The target was a bacterial GAF domain-containing protein with this sequence: MNYQQRLDYLVNAIQKLSMVRDFETLAALVRHAARELTGADGATFVLRDGDQCHYRDEDAIGPLWKGQRFPMSACISGWVMLHREPVAIEDIYADARIPQDAYRSTFVRSLVMVPIRTLDPIGAIGNYWAGRHRSSPEEIYLLRALADSTSVAIENVRMFEDLEPRVLGDGTRVA

The starting design was a 77-residue minibinder: MRRAIEELLRIRLEAIFDNYRRMAREIKRRLRRTRSSRERRRLRRLLRRAFRAFRRRLRDFLQMAREFFKFFQDNSD

The site was mostly helical. The binder's first helix ran from a hydrophobic patch at target Leu7, Leu10, Val11 and Ile14 to another at Met159, Phe160 and Leu163. Its second helix passed target Asp162 and Glu155, the loop bearing Arg117 and Leu119, and Tyr141. All structures and binding outcomes described here were computed, and none was measured in an assay.

In the first trial, M23F and D60E together rendered the binder more potent in the prediction. Binder Met23 had rested against target Met159 and Phe160, and the aromatic Phe23 reached Leu163 as well. Glu60, one methylene longer than aspartate, stayed against target Leu119 and added a salt bridge to Arg117. Either gain could have helped, despite a lost hydrogen bond from binder Arg30 to the target backbone. This variant became the parent sequence, the best design so far and the basis for further replacements.

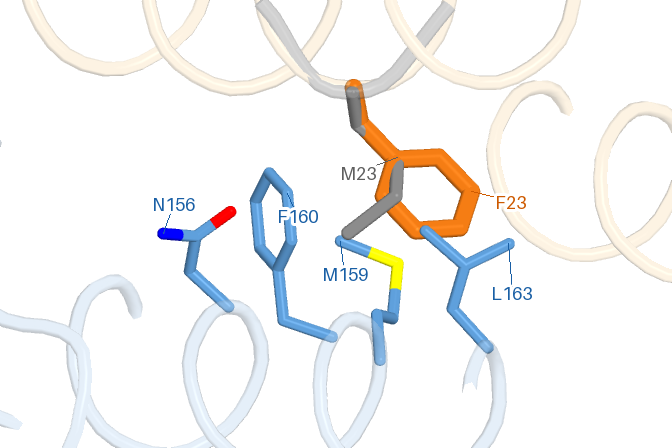
M23F near target Asn156, Met159, Phe160 and Leu163, with the old side chain in gray, the new one in orange and target residues in blue. Each close-up shows one of several predicted models, with close polar atoms joined by dashes; only those that persist from model to model count as bonds in the text.

For the variant with R12W and R56L, the predicted affinity held steady. Binder Arg12 had lain against target Ile14 and Ala145 and formed a salt bridge with Asp148, whereas the bulky Trp12 touched only Asp148. Leu56 gave up an arginine's salt bridge to target Glu155, but also removed a positive charge from beside Arg117. Losses and gains may have balanced, and neither replacement was kept.

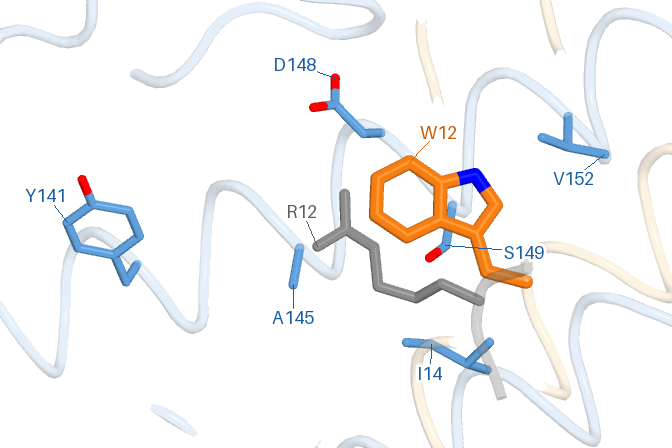
R12W beside target Ile14, Ala145 and Asp148.

Our calculations indicated that E26S disfavored complex formation. Binder Glu26 had leaned on target Phe160 and Leu163, which the short serine hardly reached. The methylenes of a glutamate can cover hydrophobic surface, so a small polar group may have been a poor substitute here. Glu26 stayed.

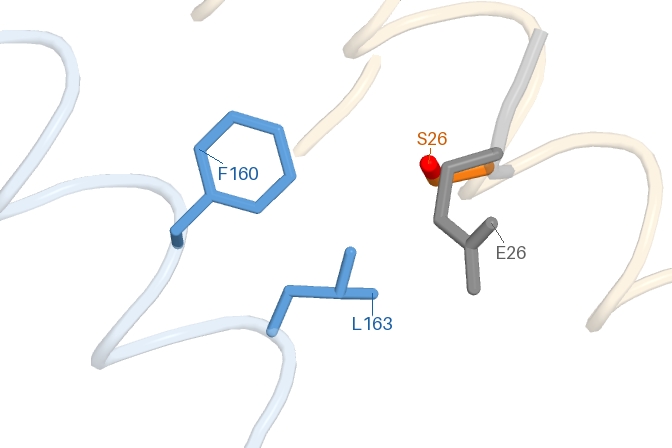
E26S beside target Phe160 and Leu163.

With A4L, the modelled association seemed to hold. Binder Ala4, near the amino terminus, had touched target Leu7, and leucine extended that contact to Gln4. The added bulk brought no evident benefit, and the parent sequence was unchanged.

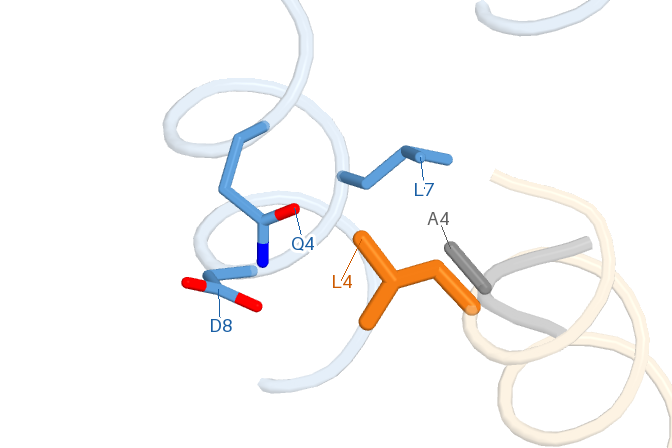
A4L near target Gln4, Leu7 and Asp8.

When R42M was put into the binder, predicted affinity fell sharply. Binder Arg42 had hydrogen-bonded to the backbone of target Asp162 and Leu163 and rested against Pro165 and Ala175, while methionine made no lasting contact. Backbone carbonyls at the end of a helix are good partners for arginine's guanidinium group, and methionine offers no equivalent donor. Losing this cap probably explained the drop, and Arg42 was retained.

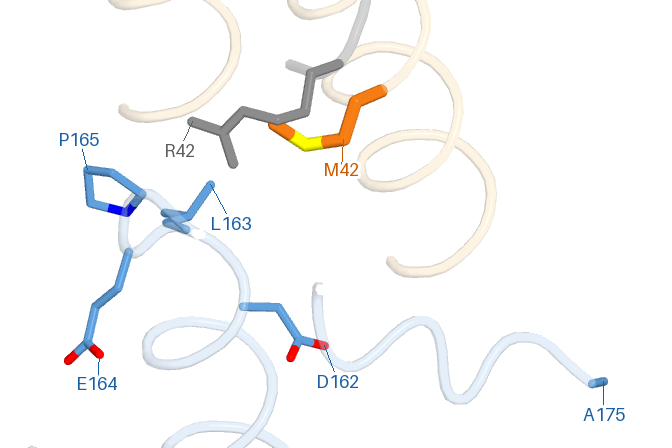
R42M near target Asp162, Leu163, Pro165 and Ala175.

Once R38E was made, the computed interaction remained much as in the parent sequence. Binder Arg38 had only grazed target Ala175, and glutamate found no stable partner. Reversing a charge at this fringe of the interface apparently mattered little, and the replacement was dropped.

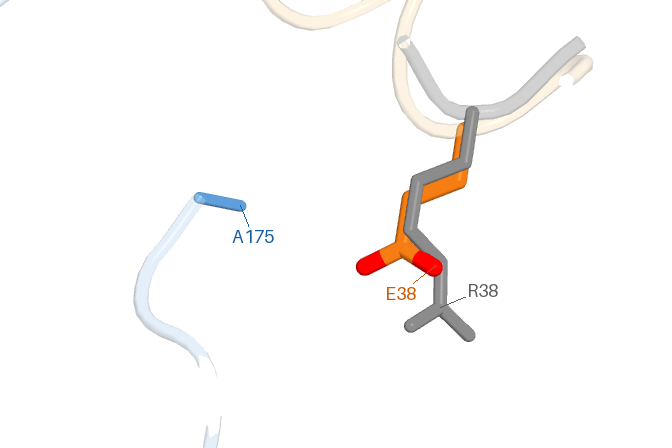
R38E near target Ala175.

A4G rendered the binder more potent, according to the prediction. Without the methyl group of Ala4, the binder's Gly4 scarcely met target Leu7, so the contacts did not explain the gain. Since leucine had not helped either, backbone freedom may have mattered more than side-chain burial at this position. The Gly4 variant became the parent sequence.

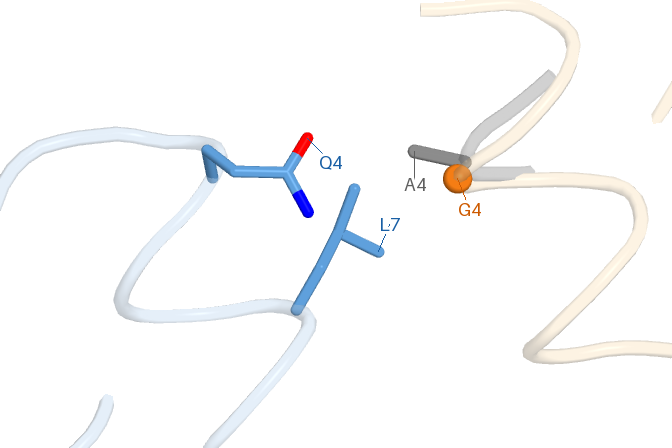
A4G near target Gln4 and Leu7.

For the variant with R22Y and L46D, the predicted affinity declined steeply. No reliable bound arrangement emerged, so the new contacts could not be read. Binder Arg22 had donated a hydrogen bond to the backbone of target Ser18, despite the like charge of nearby Arg21, and binder Leu46 had sat against target Asp162 and Leu163. Tyrosine might have broken that bond, or aspartate might have been repelled by Asp162. The two effects could not be separated, and both replacements were discarded.

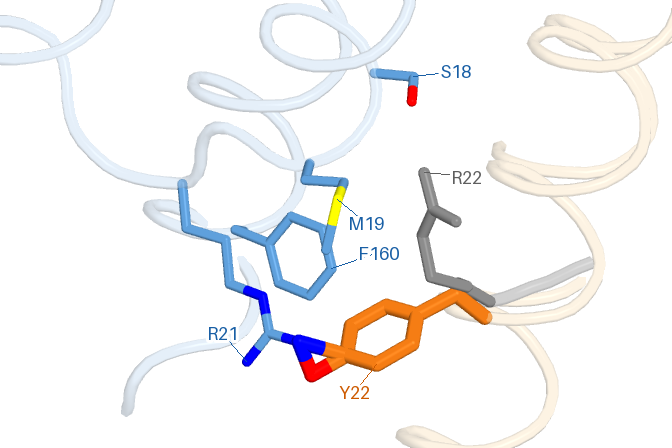
R22Y near target Ser18, Met19, Arg21 and Phe160.

Our calculations indicated that R12M favored complex formation. Binder Met12 kept the arginine's contacts with target Ile14 and Ala145 but gave up the salt bridge to Asp148. On the binder's second helix, Met64 now met target Asp148, Phe68 met Ala145, and Glu67 paired with Arg144, although contacts with Tyr141 and Thr118 slipped from binder Leu8 and Met64, respectively. A flexible, uncharged chain plausibly suited the nonpolar Ile14 and Ala145, which tryptophan had failed to engage. Met12 entered the parent sequence.

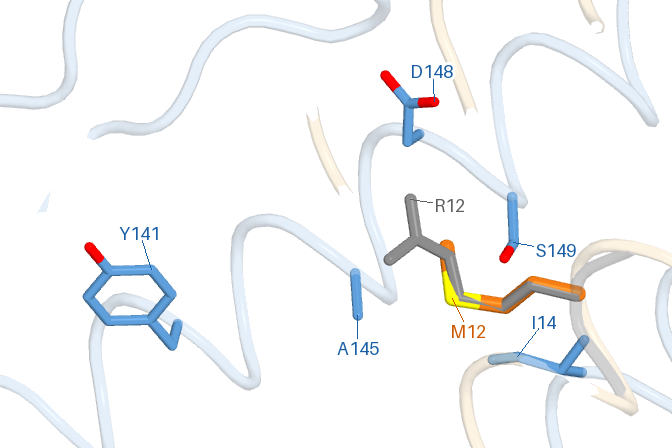
R12M among target Ile14, Tyr141, Ala145 and Asp148.

With I11V, the predicted association appeared unchanged. Although one carbon smaller than isoleucine, binder Val11 still touched target Val11, Ile14 and Gln15. Either branched hydrophobic residue seemed able to cover this patch, and Ile11 was left in place.

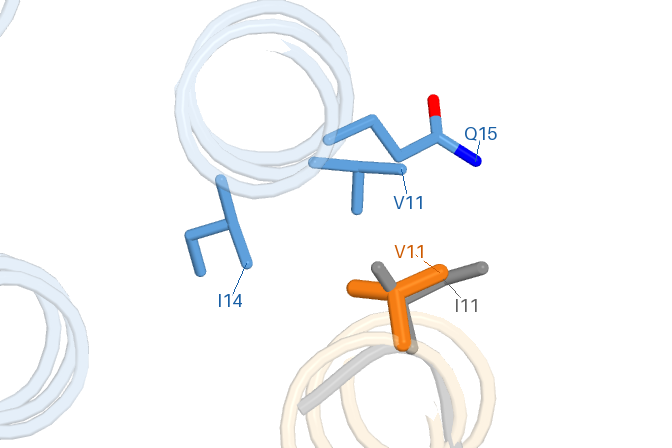
I11V against target Val11, Ile14 and Gln15.

When R33A was introduced, computed affinity held. Neither arginine nor alanine at binder position 33 made a persistent contact with the target, so there was probably little to lose or gain. The replacement was not carried forward.

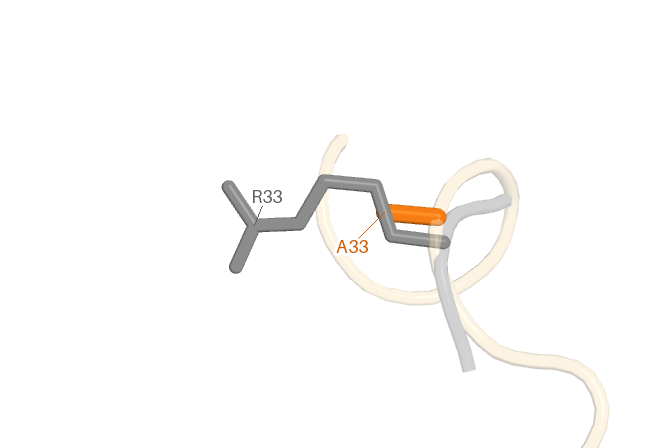
R33A, with no target residue close enough to be drawn.

Once E26A and Q63S were made, the predicted interaction was preserved. Binder Ala26 only brushed target Phe160 and Leu163, and Ser63 lost the contact that glutamine had made with target Leu119. This qualified the earlier E26S result, since lost reach alone could not account for both outcomes. Alanine's nonpolar character or stronger helix preference might have made the difference, though the accompanying replacement and a different parent sequence clouded the comparison. Neither replacement was adopted.

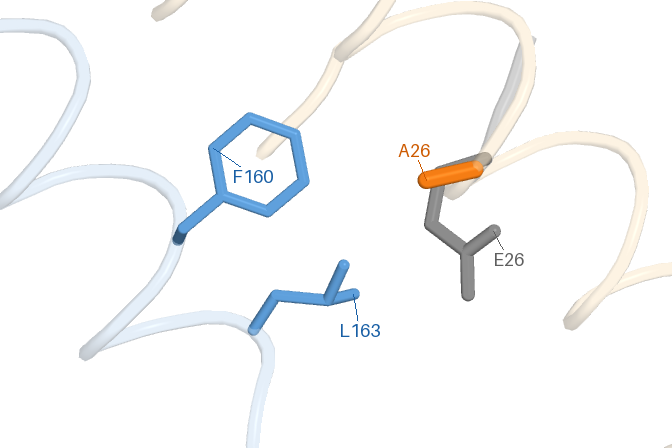
E26A beside target Phe160 and Leu163.

L8K with E60L rendered the binder far less potent in the model, and the binder shifted on the target. Binder Leu8 had nestled against target Leu10 and Val11. Lys8 still touched Val11, but left Leu10 and formed a salt bridge with Asp8 and a hydrogen bond with Asn12. Binder Leu60 lay against target Asp148, having lost the glutamate's salt bridge to Arg117 and its contact with Leu119. Either a charge on the hydrophobic patch or the missing ion pair could have displaced the binder, and the parent sequence stood.

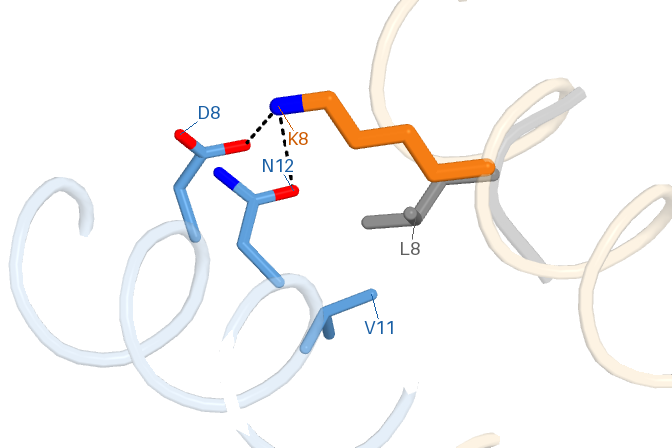
L8K near target Asp8, Val11 and Asn12, with the old binder laid onto the new pose.

For the variant with R57D and F71W, the expected affinity stayed about level. Binder Arg57 had hydrogen-bonded to target Ser151, paired with Glu155 and touched Val152 and the like-charged Arg117. Asp57 kept only the Val152 contact, but binder Arg49 picked up a salt bridge to Glu155, perhaps compensating. Binder Trp71 covered target Pro137, Glu138 and Tyr141 just as phenylalanine had. The pair was set aside.

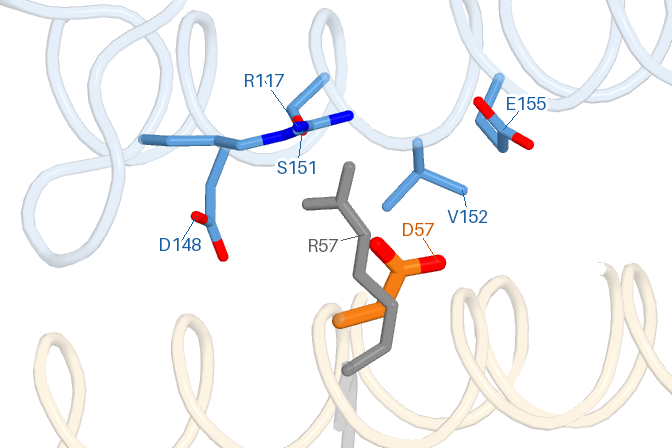
R57D near target Arg117, Ser151, Val152 and Glu155.

Our calculations indicated that F51D was neutral toward complex formation. Binder position 51 had no sustained target contact with either side chain, which probably explained why so drastic a chemical change passed unnoticed. Phe51 remained.

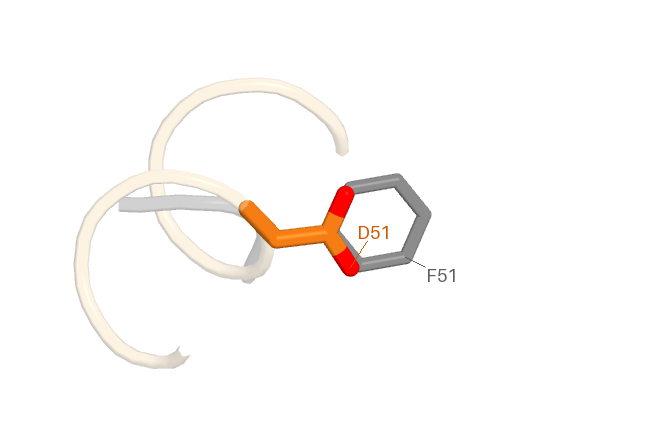
F51D, with no target residue near enough to be shown.

With R57Q and F68M, the modelled association seemed to hold. Binder Gln57 stayed against target Val152 and exchanged the salt bridge to Glu155 for a hydrogen bond, while losing Ser151 and Arg117. Binder Met68 kept target Tyr141 but not the phenylalanine's contacts with Arg144 and Ala145. Relief of repulsion from target Arg117 may have offset these losses, as it might have with Asp57. Neither replacement was retained.

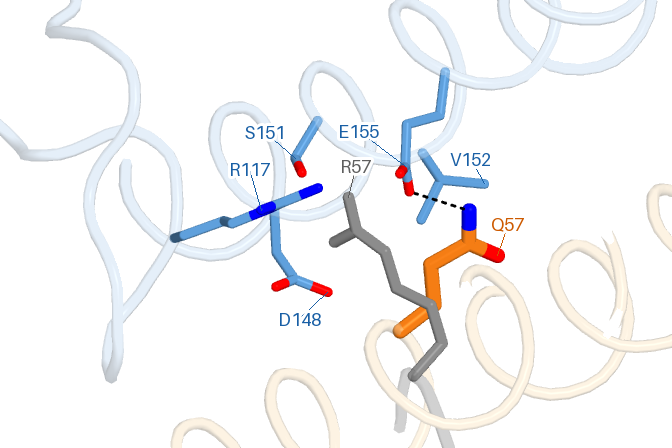
R57Q near target Arg117, Ser151, Val152 and Glu155.

The best design overall carried A4G, R12M, M23F and D60E. It was predicted to bind far better than the starting design, with a confidently modelled interface, and had this sequence: MRRGIEELLRIMLEAIFDNYRRFAREIKRRLRRTRSSRERRRLRRLLRRAFRAFRRRLREFLQMAREFFKFFQDNSD

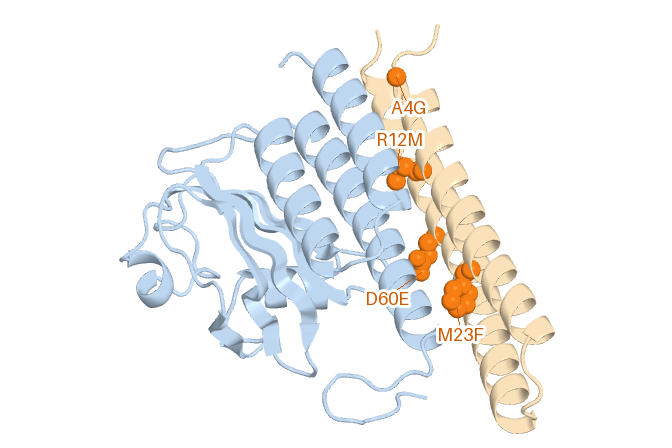
The final complex, with the target in pale blue, the binder in pale orange and the side chains that differ from the start as orange spheres.

The predictions favored hydrophobic coverage along the binder's first helix: Leu8 against target Leu10 and Val11, isoleucine or valine at position 11 against Val11 and Ile14, Met12 against Ile14 and Ala145, and Phe23 against Met159, Phe160 and Leu163. On the second helix, they favored Arg42 for hydrogen bonding to the backbone of target Asp162 and Leu163, and Glu60 for reaching Arg117. Phe23 and Glu60 were supported only as a pair. Glycine was preferred at binder position 4, and large nonpolar residues at 68 and 71 covered the region around target Tyr141.

The predictions argued against replacing Arg42 with methionine, placing serine at position 26, and the combinations R22Y with L46D and L8K with E60L, so binder Arg22, Leu46, Leu8 and Glu60 were safest left alone. Binder positions 33, 38 and 51 tolerated change, as did Arg56 and Arg57 within paired replacements. In these models, a well-placed hydrophobic side chain or a bond to the target's backbone could matter more than a salt bridge.